A tyrosine on one of the target's helices sits at the center of this site, with a glycine-rich loop to one side and a run of nonpolar side chains, ending in arginines, to the other. The target is a DNA-binding helix-turn-helix protein from a viral metagenome, and the design is a helical minibinder of 94 residues. Every structure here is a model of the pair, and every outcome is predicted from those models rather than measured.

Target sequence: MTNNVEETIIAIIKPHKDFSNTINQYEIAERYTMRRNEEIAPRRVRMVIEGLIKDGYPIISNPHSPGGYCWGGENGEALECYKRLRRQGIQIMLRARWTLRNSRRGQLDIFEGVK

Starting binder: MSRAVRELKRNHPEIYRELKQIKQEFLNLLDQDAEEAKANARAAGKGSPEGLAAIDRTYEQAKRQTAQVADKLIEQVAQVFAISDRWQRRKRGQ

Folding the sequences together gives this model.
Amino acid sequence: MTNNVEETIIAIIKPHKDFSNTINQYEIAERYTMRRNEEIAPRRVRMVIEGLIKDGYPIISNPHSPGGYCWGGENGEALECYKRLRRQGIQIMLRARWTLRNSRRGQLDIFEGVK
Amino acid sequence: MSRAVRELKRNHPEIYRELKQIKQEFLNLLDQDAEEAKANARAAGKGSPEGLAAIDRTYEQAKRQTAQVADKLIEQVAQVFAISDRWQRRKRGQ
């Protein structure tokens, strides 16, 4: 059973259906004020969401910029989140590899990069 | 191995296999890069044992860092599916 704060935050997050359309704690706080005519601190929003996640609600946090939350209640939503995470992980590893390859042209630059 | 990653491997084995393959492919690419770097060092007259060992240490560090990124990706994906799968099970149980 959820309280009015939790229900309001769920209603705000639910339309955001994968990592392509997330909503962060600051945006949620703004939407909360619009719905409830009552302010909520973004830190409080995060704490409520952490509790909802522990209670088993399908709220997924995007670990990469721009961050935010989405609703992953369907298998298709989880698959889309997976595809974005995979792309981002591949890009991180590619950039790291190319950065190291580029520094090989001046191998002293690798050792001097510690400055 | 985390519980979420064990669940990913059990419930979505093709996704788990793909991520493990991506990890191994990048580690293999770094091994190839290390051999190329050593060959280039030798050709430039910089192939002393100390110089080649420094290249090996650099690429072993890069491999450890890449493995950490790949393992973090696997964990992140596992958490996404753990959340979604548990919610779907609850809906079916009601």

The binder meets the target with its second and third helices. Each variant is made from the parent sequence, meaning the best design so far. Edited residues are always the binder's, and the residues they touch are the target's.

The first variant has lysine in place of Asn40, alanine in place of Ile83 and arginine in place of Gly93. Ile83 rests on target Pro58 and Ile60, Asn40 grazes Arg104, and Gly93 has no steady partner. The calculation is indifferent. Lys40 holds no contact, Arg93 brushes Asp55, and alanine keeps both partners, suggesting that this spot needs little bulk.

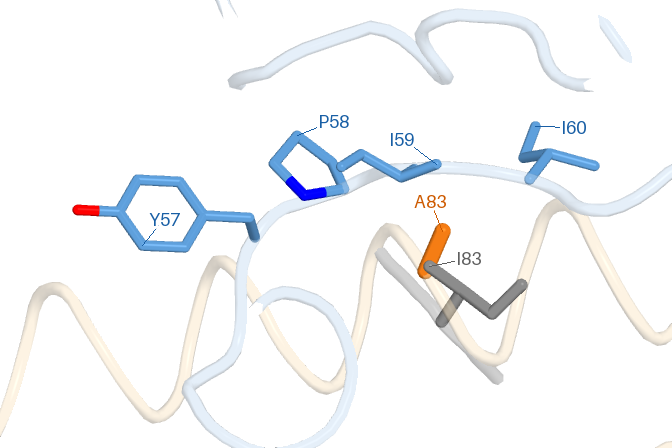
Alanine in place of Ile83 beside target Pro58 and Ile60, with the old side chain gray, the new one orange and target residues blue. The close-ups each come from a single predicted structure, whose polar contacts are dashed; a bond that most other predictions lack is treated as absent in the text.

Next come phenylalanine in place of Tyr59, which touches target Leu100 and hydrogen-bonds to Arg104, and isoleucine in place of Leu73, which lies against Leu85 and Arg86. The pair is neither favored nor disfavored. Phe59, lacking the hydroxyl, keeps only Leu100, and Ile73 meets Gly89 instead. The hydrogen bond appears dispensable.

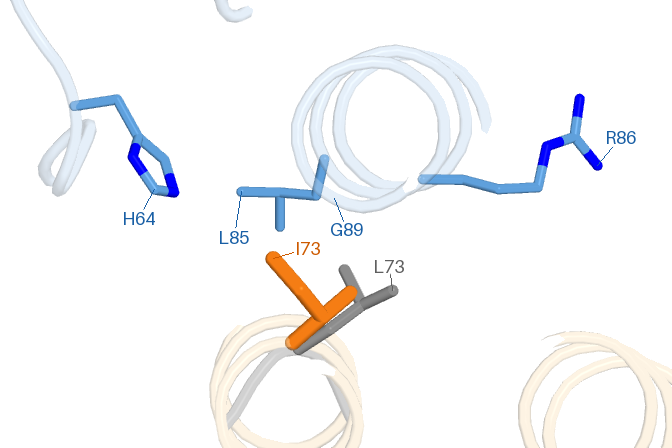
Isoleucine in place of Leu73, near target Leu85, Arg86 and Gly89.

Glutamate in place of Leu19 and leucine in place of Phe81 alter two neighbors of the central target residue, Tyr82; Phe81 also touches Ala78. With them comes glutamate in place of Lys91, which skims Glu74. The prediction hardly moves. Leu81 keeps only Ala78, Glu19 grazes Tyr82 and Arg86, and binder Glu18 loses its hydrogen bond to Tyr82. The contacts do not explain this tolerance.

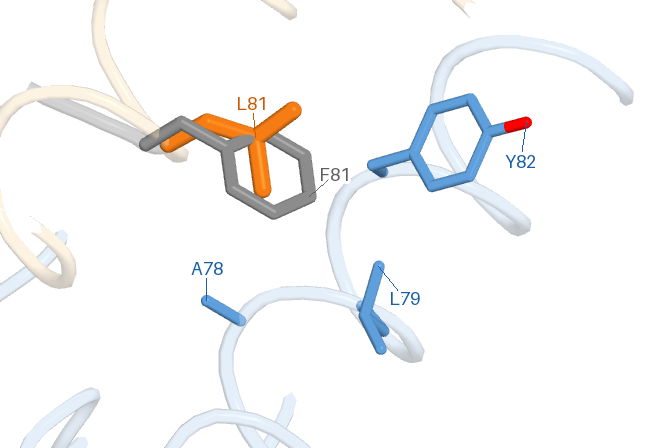
Leucine in place of Phe81, with target Ala78, Leu79 and Tyr82.

Another variant puts valine in place of Phe81, tyrosine in place of Ile83 and serine in place of Trp87. The old residues together cover target Tyr57, Pro58, Ile60, Gly73, Ala78 and Tyr82. Again the calculation has no preference. Val81 and Ser87 lose steady contact, while Tyr83 reaches Pro58 and Trp71 in a shifted pose, which may compensate.

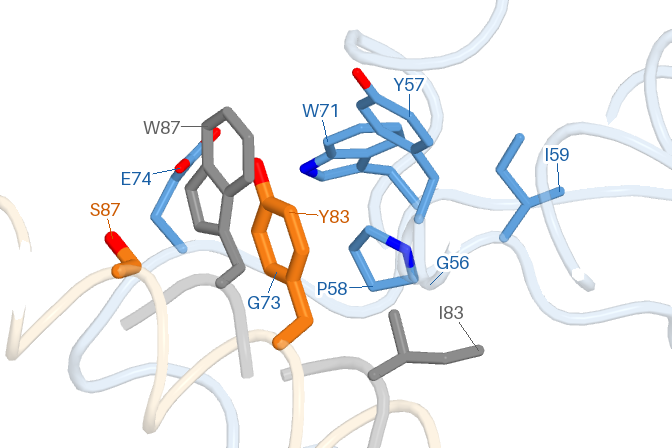
Tyrosine in place of Ile83 and serine in place of Trp87, around target Tyr57, Pro58 and Trp71.

Binder Glu18 bonds to target Tyr82 and Arg86, Thr58 touches Leu100, and Ser84 hydrogen-bonds to the Gly72 backbone. With valine in place of Glu18, isoleucine in place of Thr58 and glutamine in place of Ser84, the result is level with the parent sequence. Val18 only brushes its partners, Ile58 keeps Leu100, and Gln84 leans on Ala78. The lost polar bonds may be worth little in competition with water.

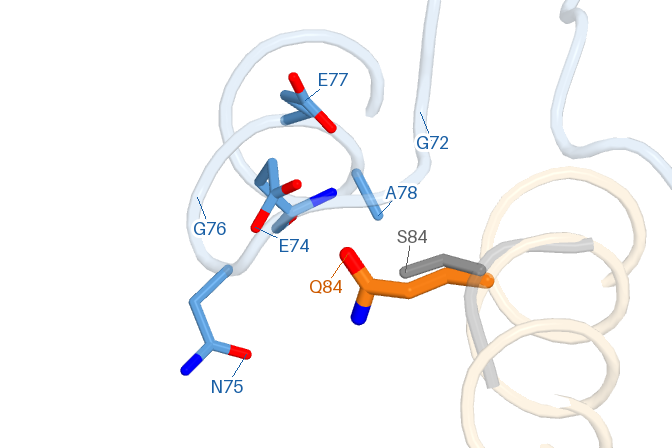
Glutamine in place of Ser84, near target Gly72 and Ala78.

Alanine in place of Ile83, over target Pro58 and Ile60, now comes with serine in place of Asp31, which has no steady contact. This is another draw. Alanine again keeps both partners, and binder Lys72 and Glu75 pick up target His64, so small adjustments seem to absorb the trimming.

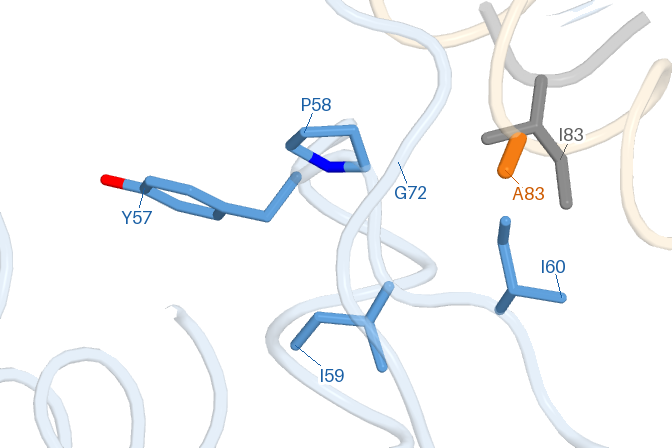
Alanine in place of Ile83, with target Pro58, Ile60 and Gly72.

Midway along the third helix go phenylalanine in place of Val69, which touches target Ile92 and Met93, and threonine in place of Val77, which touches Tyr82 and Leu85. This variant is favored by the calculation, and both edits enter the parent sequence. The ring keeps valine's partners and adds Gly89, Phe111 and Val114, while Thr77 keeps only Tyr82. Glycine leaves room on a helix face, and filling it is a plausible source of the gain, though the edits come together.

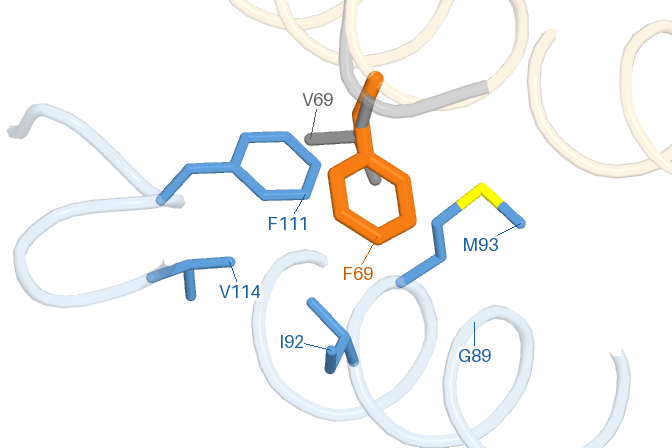
Phenylalanine in place of Val69, among target Gly89, Ile92, Met93, Phe111 and Val114.

The next variant carries tyrosine in place of both Ser84 and Trp87, and serine in place of Gln88. Ser84 now grazes target Gly72 and Ala78, Trp87 covers Tyr57, Pro58, Trp71 and Gly73, and Gln88 bonds to the Gly73 backbone. The outcome is essentially unchanged. Positions 87 and 88 largely let go, perhaps offset by Tyr84 settling against Gly76 and Ala78.

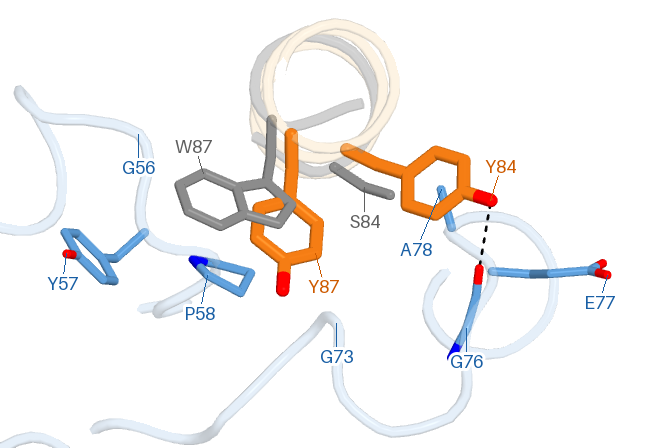
Tyrosine in place of both Trp87 and Ser84, near target Gly56, Gly76 and Ala78.

Serine in place of Phe26 and isoleucine in place of Val80 accompany methionine in place of Trp87. Phe26 lies on target Met93 and Leu94, Val80 on Ile60 and Ala78, and Trp87 on the patch around Pro58. The calculation favors neither sequence. Ile80 meets Ala78 and Cys81, Ser26 scarcely reaches Met93, and Met87 disengages, so neither lost ring looks essential.

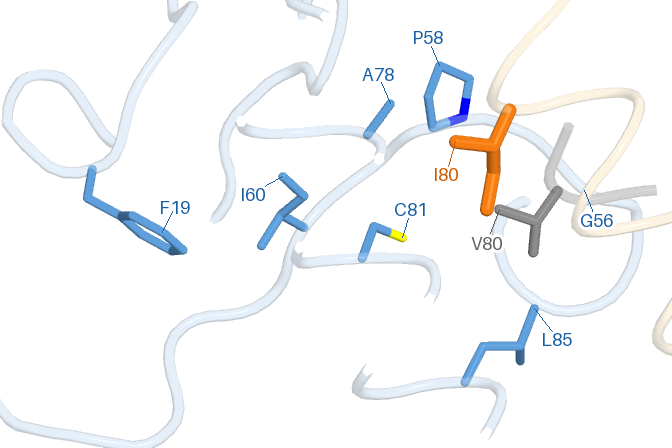
Isoleucine in place of Val80, with target Ile60, Ala78 and Cys81.

Then come methionine in place of Ile15, tryptophan in place of Thr66 and phenylalanine in place of Trp87, where the old residues touch target Tyr82, Phe111 and the Pro58 patch respectively. The calculation strongly disfavors this set. Met15 keeps Tyr82, Trp66 presses on Met93 and Arg97, and Phe87 retains only Pro58. Since other replacements of Trp87 are tolerated, suspicion falls on the bulky Trp66 or the flexible Met15, but the contacts do not settle it.

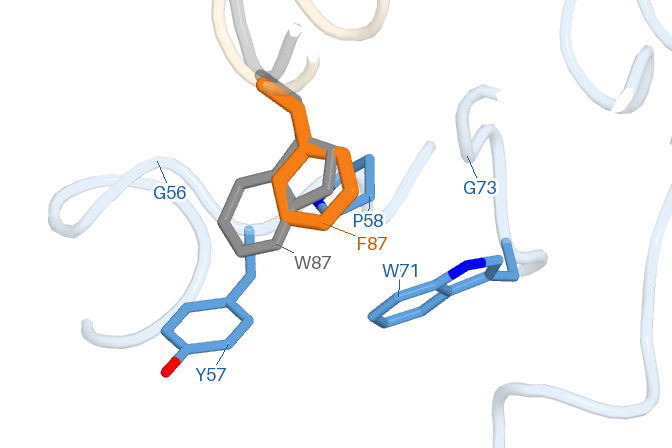
Phenylalanine in place of Trp87, beside target Tyr57, Pro58 and Trp71.

Aspartate in place of Glu18, the partner of target Tyr82 and Arg86, is combined with alanine in place of Phe26, on Met93 and Leu94, and isoleucine in place of Val80, on Ile60 and Ala78. No clear difference emerges. Asp18 preserves the hydrogen bond and salt bridge, and Ile80 adds Phe19 and Cys81, possibly balancing what Ala26 gives up.

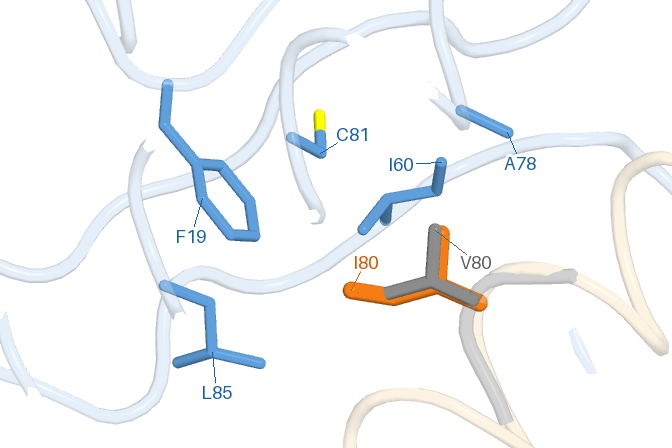
Isoleucine in place of Val80, among target Phe19, Ile60, Ala78 and Cys81.

Tyrosine goes in place of both Thr58, which bonds to the backbone of target Gly106, and Thr66, which touches Phe111, with threonine in place of Lys91, which skims Gly73. The variant ties with the parent sequence. Tyr58 bonds to the Leu100 backbone, and Tyr66 to those of Met93 and Arg97 amid broad nonpolar contact. Binder Gln88 loses its bond to Gly73, which may cancel some of the benefit.

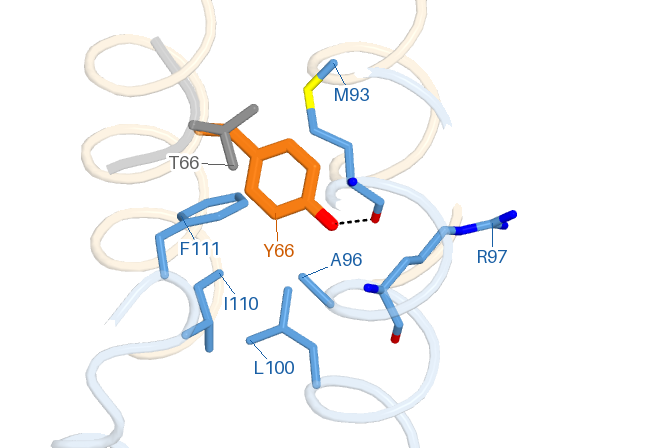
Tyrosine in place of Thr66, with target Met93, Arg97, Leu100 and Phe111.

Isoleucine in place of Thr58 returns, with glutamine in place of Glu75 and threonine in place of Ser84. Thr58 holds target Gly106, Glu75 has no steady partner, and Ser84 lightly meets Gly72 and Ala78. The calculation favors the combination, and all three edits carry forward. Thr84 hydrogen-bonds to the Gly72 backbone and nestles against Glu74 and Ala78, whereas Ile58 just brushes Leu100 and Gln75 stays free. Threonine is the likeliest contributor, its methyl perhaps steadying the hydroxyl, but it is not tested alone.

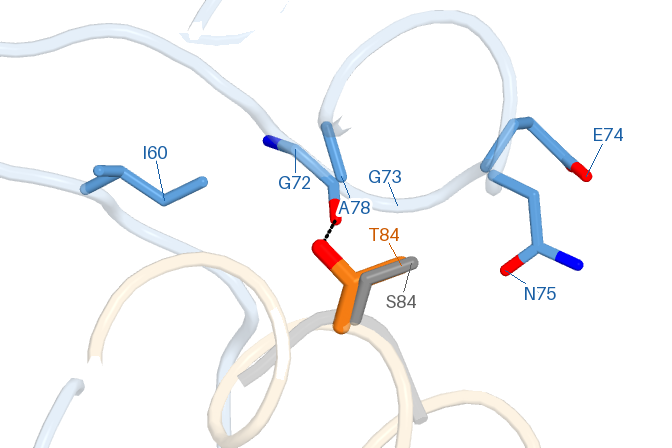
Threonine in place of Ser84, beside target Gly72, Glu74 and Ala78.

On this parent sequence, aspartate in place of Thr77, which rests on target Tyr82, is paired with glycine in place of Gln88, which bonds to the Gly73 backbone. The pair is heavily disfavored by the calculation. The complex cannot be modeled reliably, so there are no new contacts to read. Burying a charge beside the tyrosine could be costly, and glycine could loosen the helix.

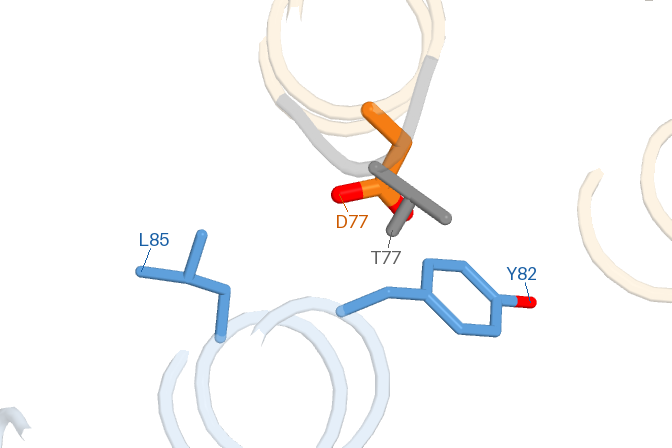
Aspartate in place of Thr77, with target Tyr82 and Leu85.

Another variant has aspartate in place of Ile22, which lies across target Arg86 and Ile90, and alanine in place of Thr84, the partner of Gly72. It is disfavored. Asp22 forms a salt bridge with Arg86 but gives up the nonpolar contacts, and Ala84, without a hydroxyl, only grazes the loop. Either loss could be responsible.

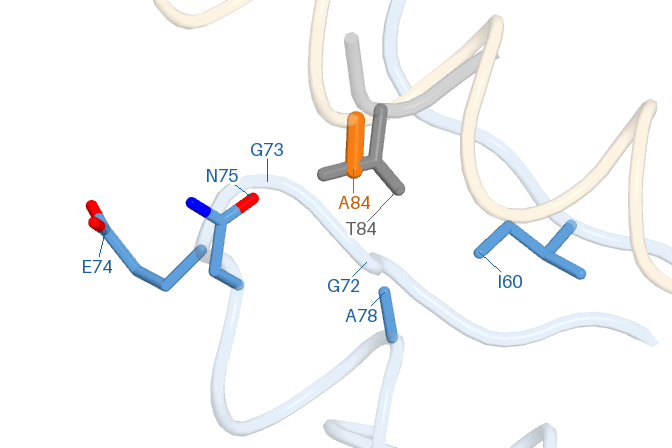
Alanine in place of Thr84, near target Gly72, Gly73 and Ala78.

Valine in place of Phe69 and serine in place of Thr84 restore two starting residues, where the parent sequence touches target Gly89, Ile92 and Met93 and the Gly72 loop. The calculation disfavors the reversal. Val69 no longer reaches Gly89, and Ser84 bonds to Asn75 instead of Gly72. This supports a role for at least one of the larger residues, without saying which.

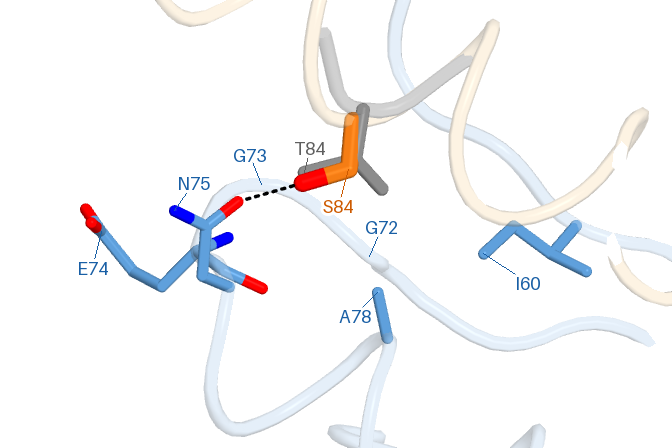
Serine in place of Thr84, with target Gly72, Asn75 and Ala78.

The same positions, facing target Gly89 and Gly72, next receive histidine in place of Phe69 and phenylalanine in place of Thr84. This variant is disfavored by a wide margin. His69 keeps Ile92 and Met93 but misses Gly89, while Phe84 spreads over the loop without a hydrogen bond, and binder Ile83 leaves Ile60. A polar ring on a greasy patch and crowding at the loop may both contribute, although the earlier tolerance of Tyr84 argues against bulk alone.

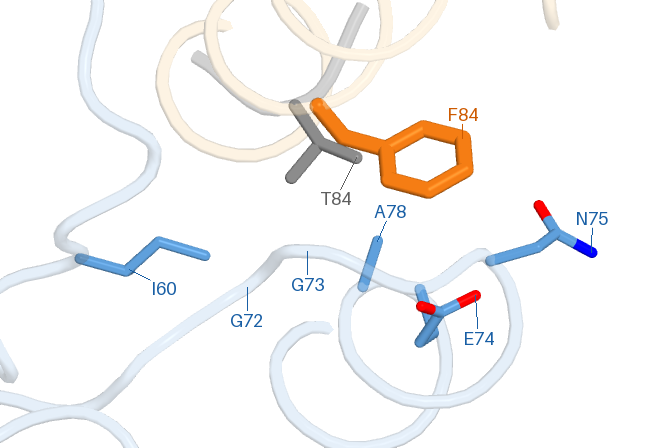
Phenylalanine in place of Thr84, beside target Gly73, Glu74, Asn75 and Ala78.

Leucine in place of Ala62, which just reaches target Leu100, comes with valine in place of Gln65, which has no steady contact. The calculation sees little to choose between variant and parent sequence. Leu62 sits more fully on Leu100 and Val65 remains unengaged, so extra contact here seems to add little.

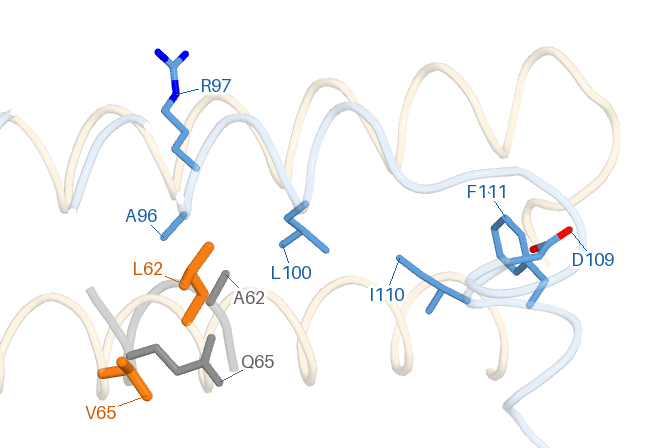
Leucine in place of Ala62 and valine in place of Gln65, near target Leu100, Ile110 and Phe111.

The best design overall therefore carries Ile58, Phe69, Gln75, Thr77 and Thr84. It is strongly favored over the start by the calculation, and its interface is predicted with confidence.

Final binder: MSRAVRELKRNHPEIYRELKQIKQEFLNLLDQDAEEAKANARAAGKGSPEGLAAIDRIYEQAKRQTAQFADKLIQQTAQVFAITDRWQRRKRGQ

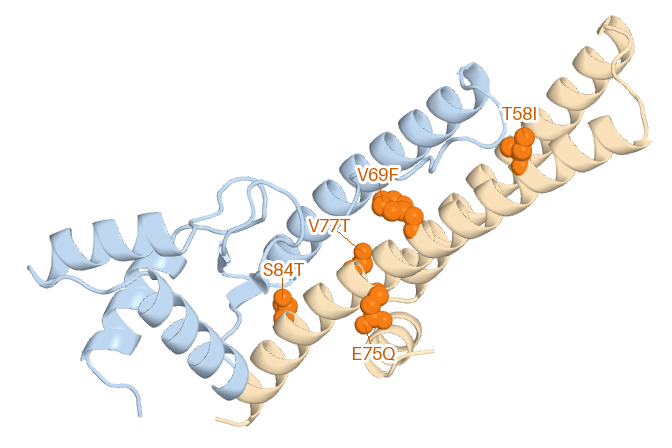
The whole final complex, with the target pale blue, the binder pale orange and side chains that differ from the start as orange spheres.

Against this target, the predictions favor a nonpolar aromatic ring at binder position 69, over target Gly89, Ile92 and Met93, and threonine at 84, offering both a hydroxyl to the Gly72 backbone and a compact fit against Ala78. Both conclusions rest on combined edits. Around them, binder Ile15, Leu19, Thr77 and Phe81 surround target Tyr82, binder Ile22 covers target Ile90, and acidic side chains at 18, 33 and 36 pair with target Arg86, Arg97 and Arg101. Binder positions 26, 81, 83 and 87 tolerate smaller residues, and added contact near target Leu100 brings no evident gain. The combinations to avoid, on these predictions, put aspartate at 22 or 77, replace Phe69 and Thr84 together, or join Trp66 with Met15 and Phe87.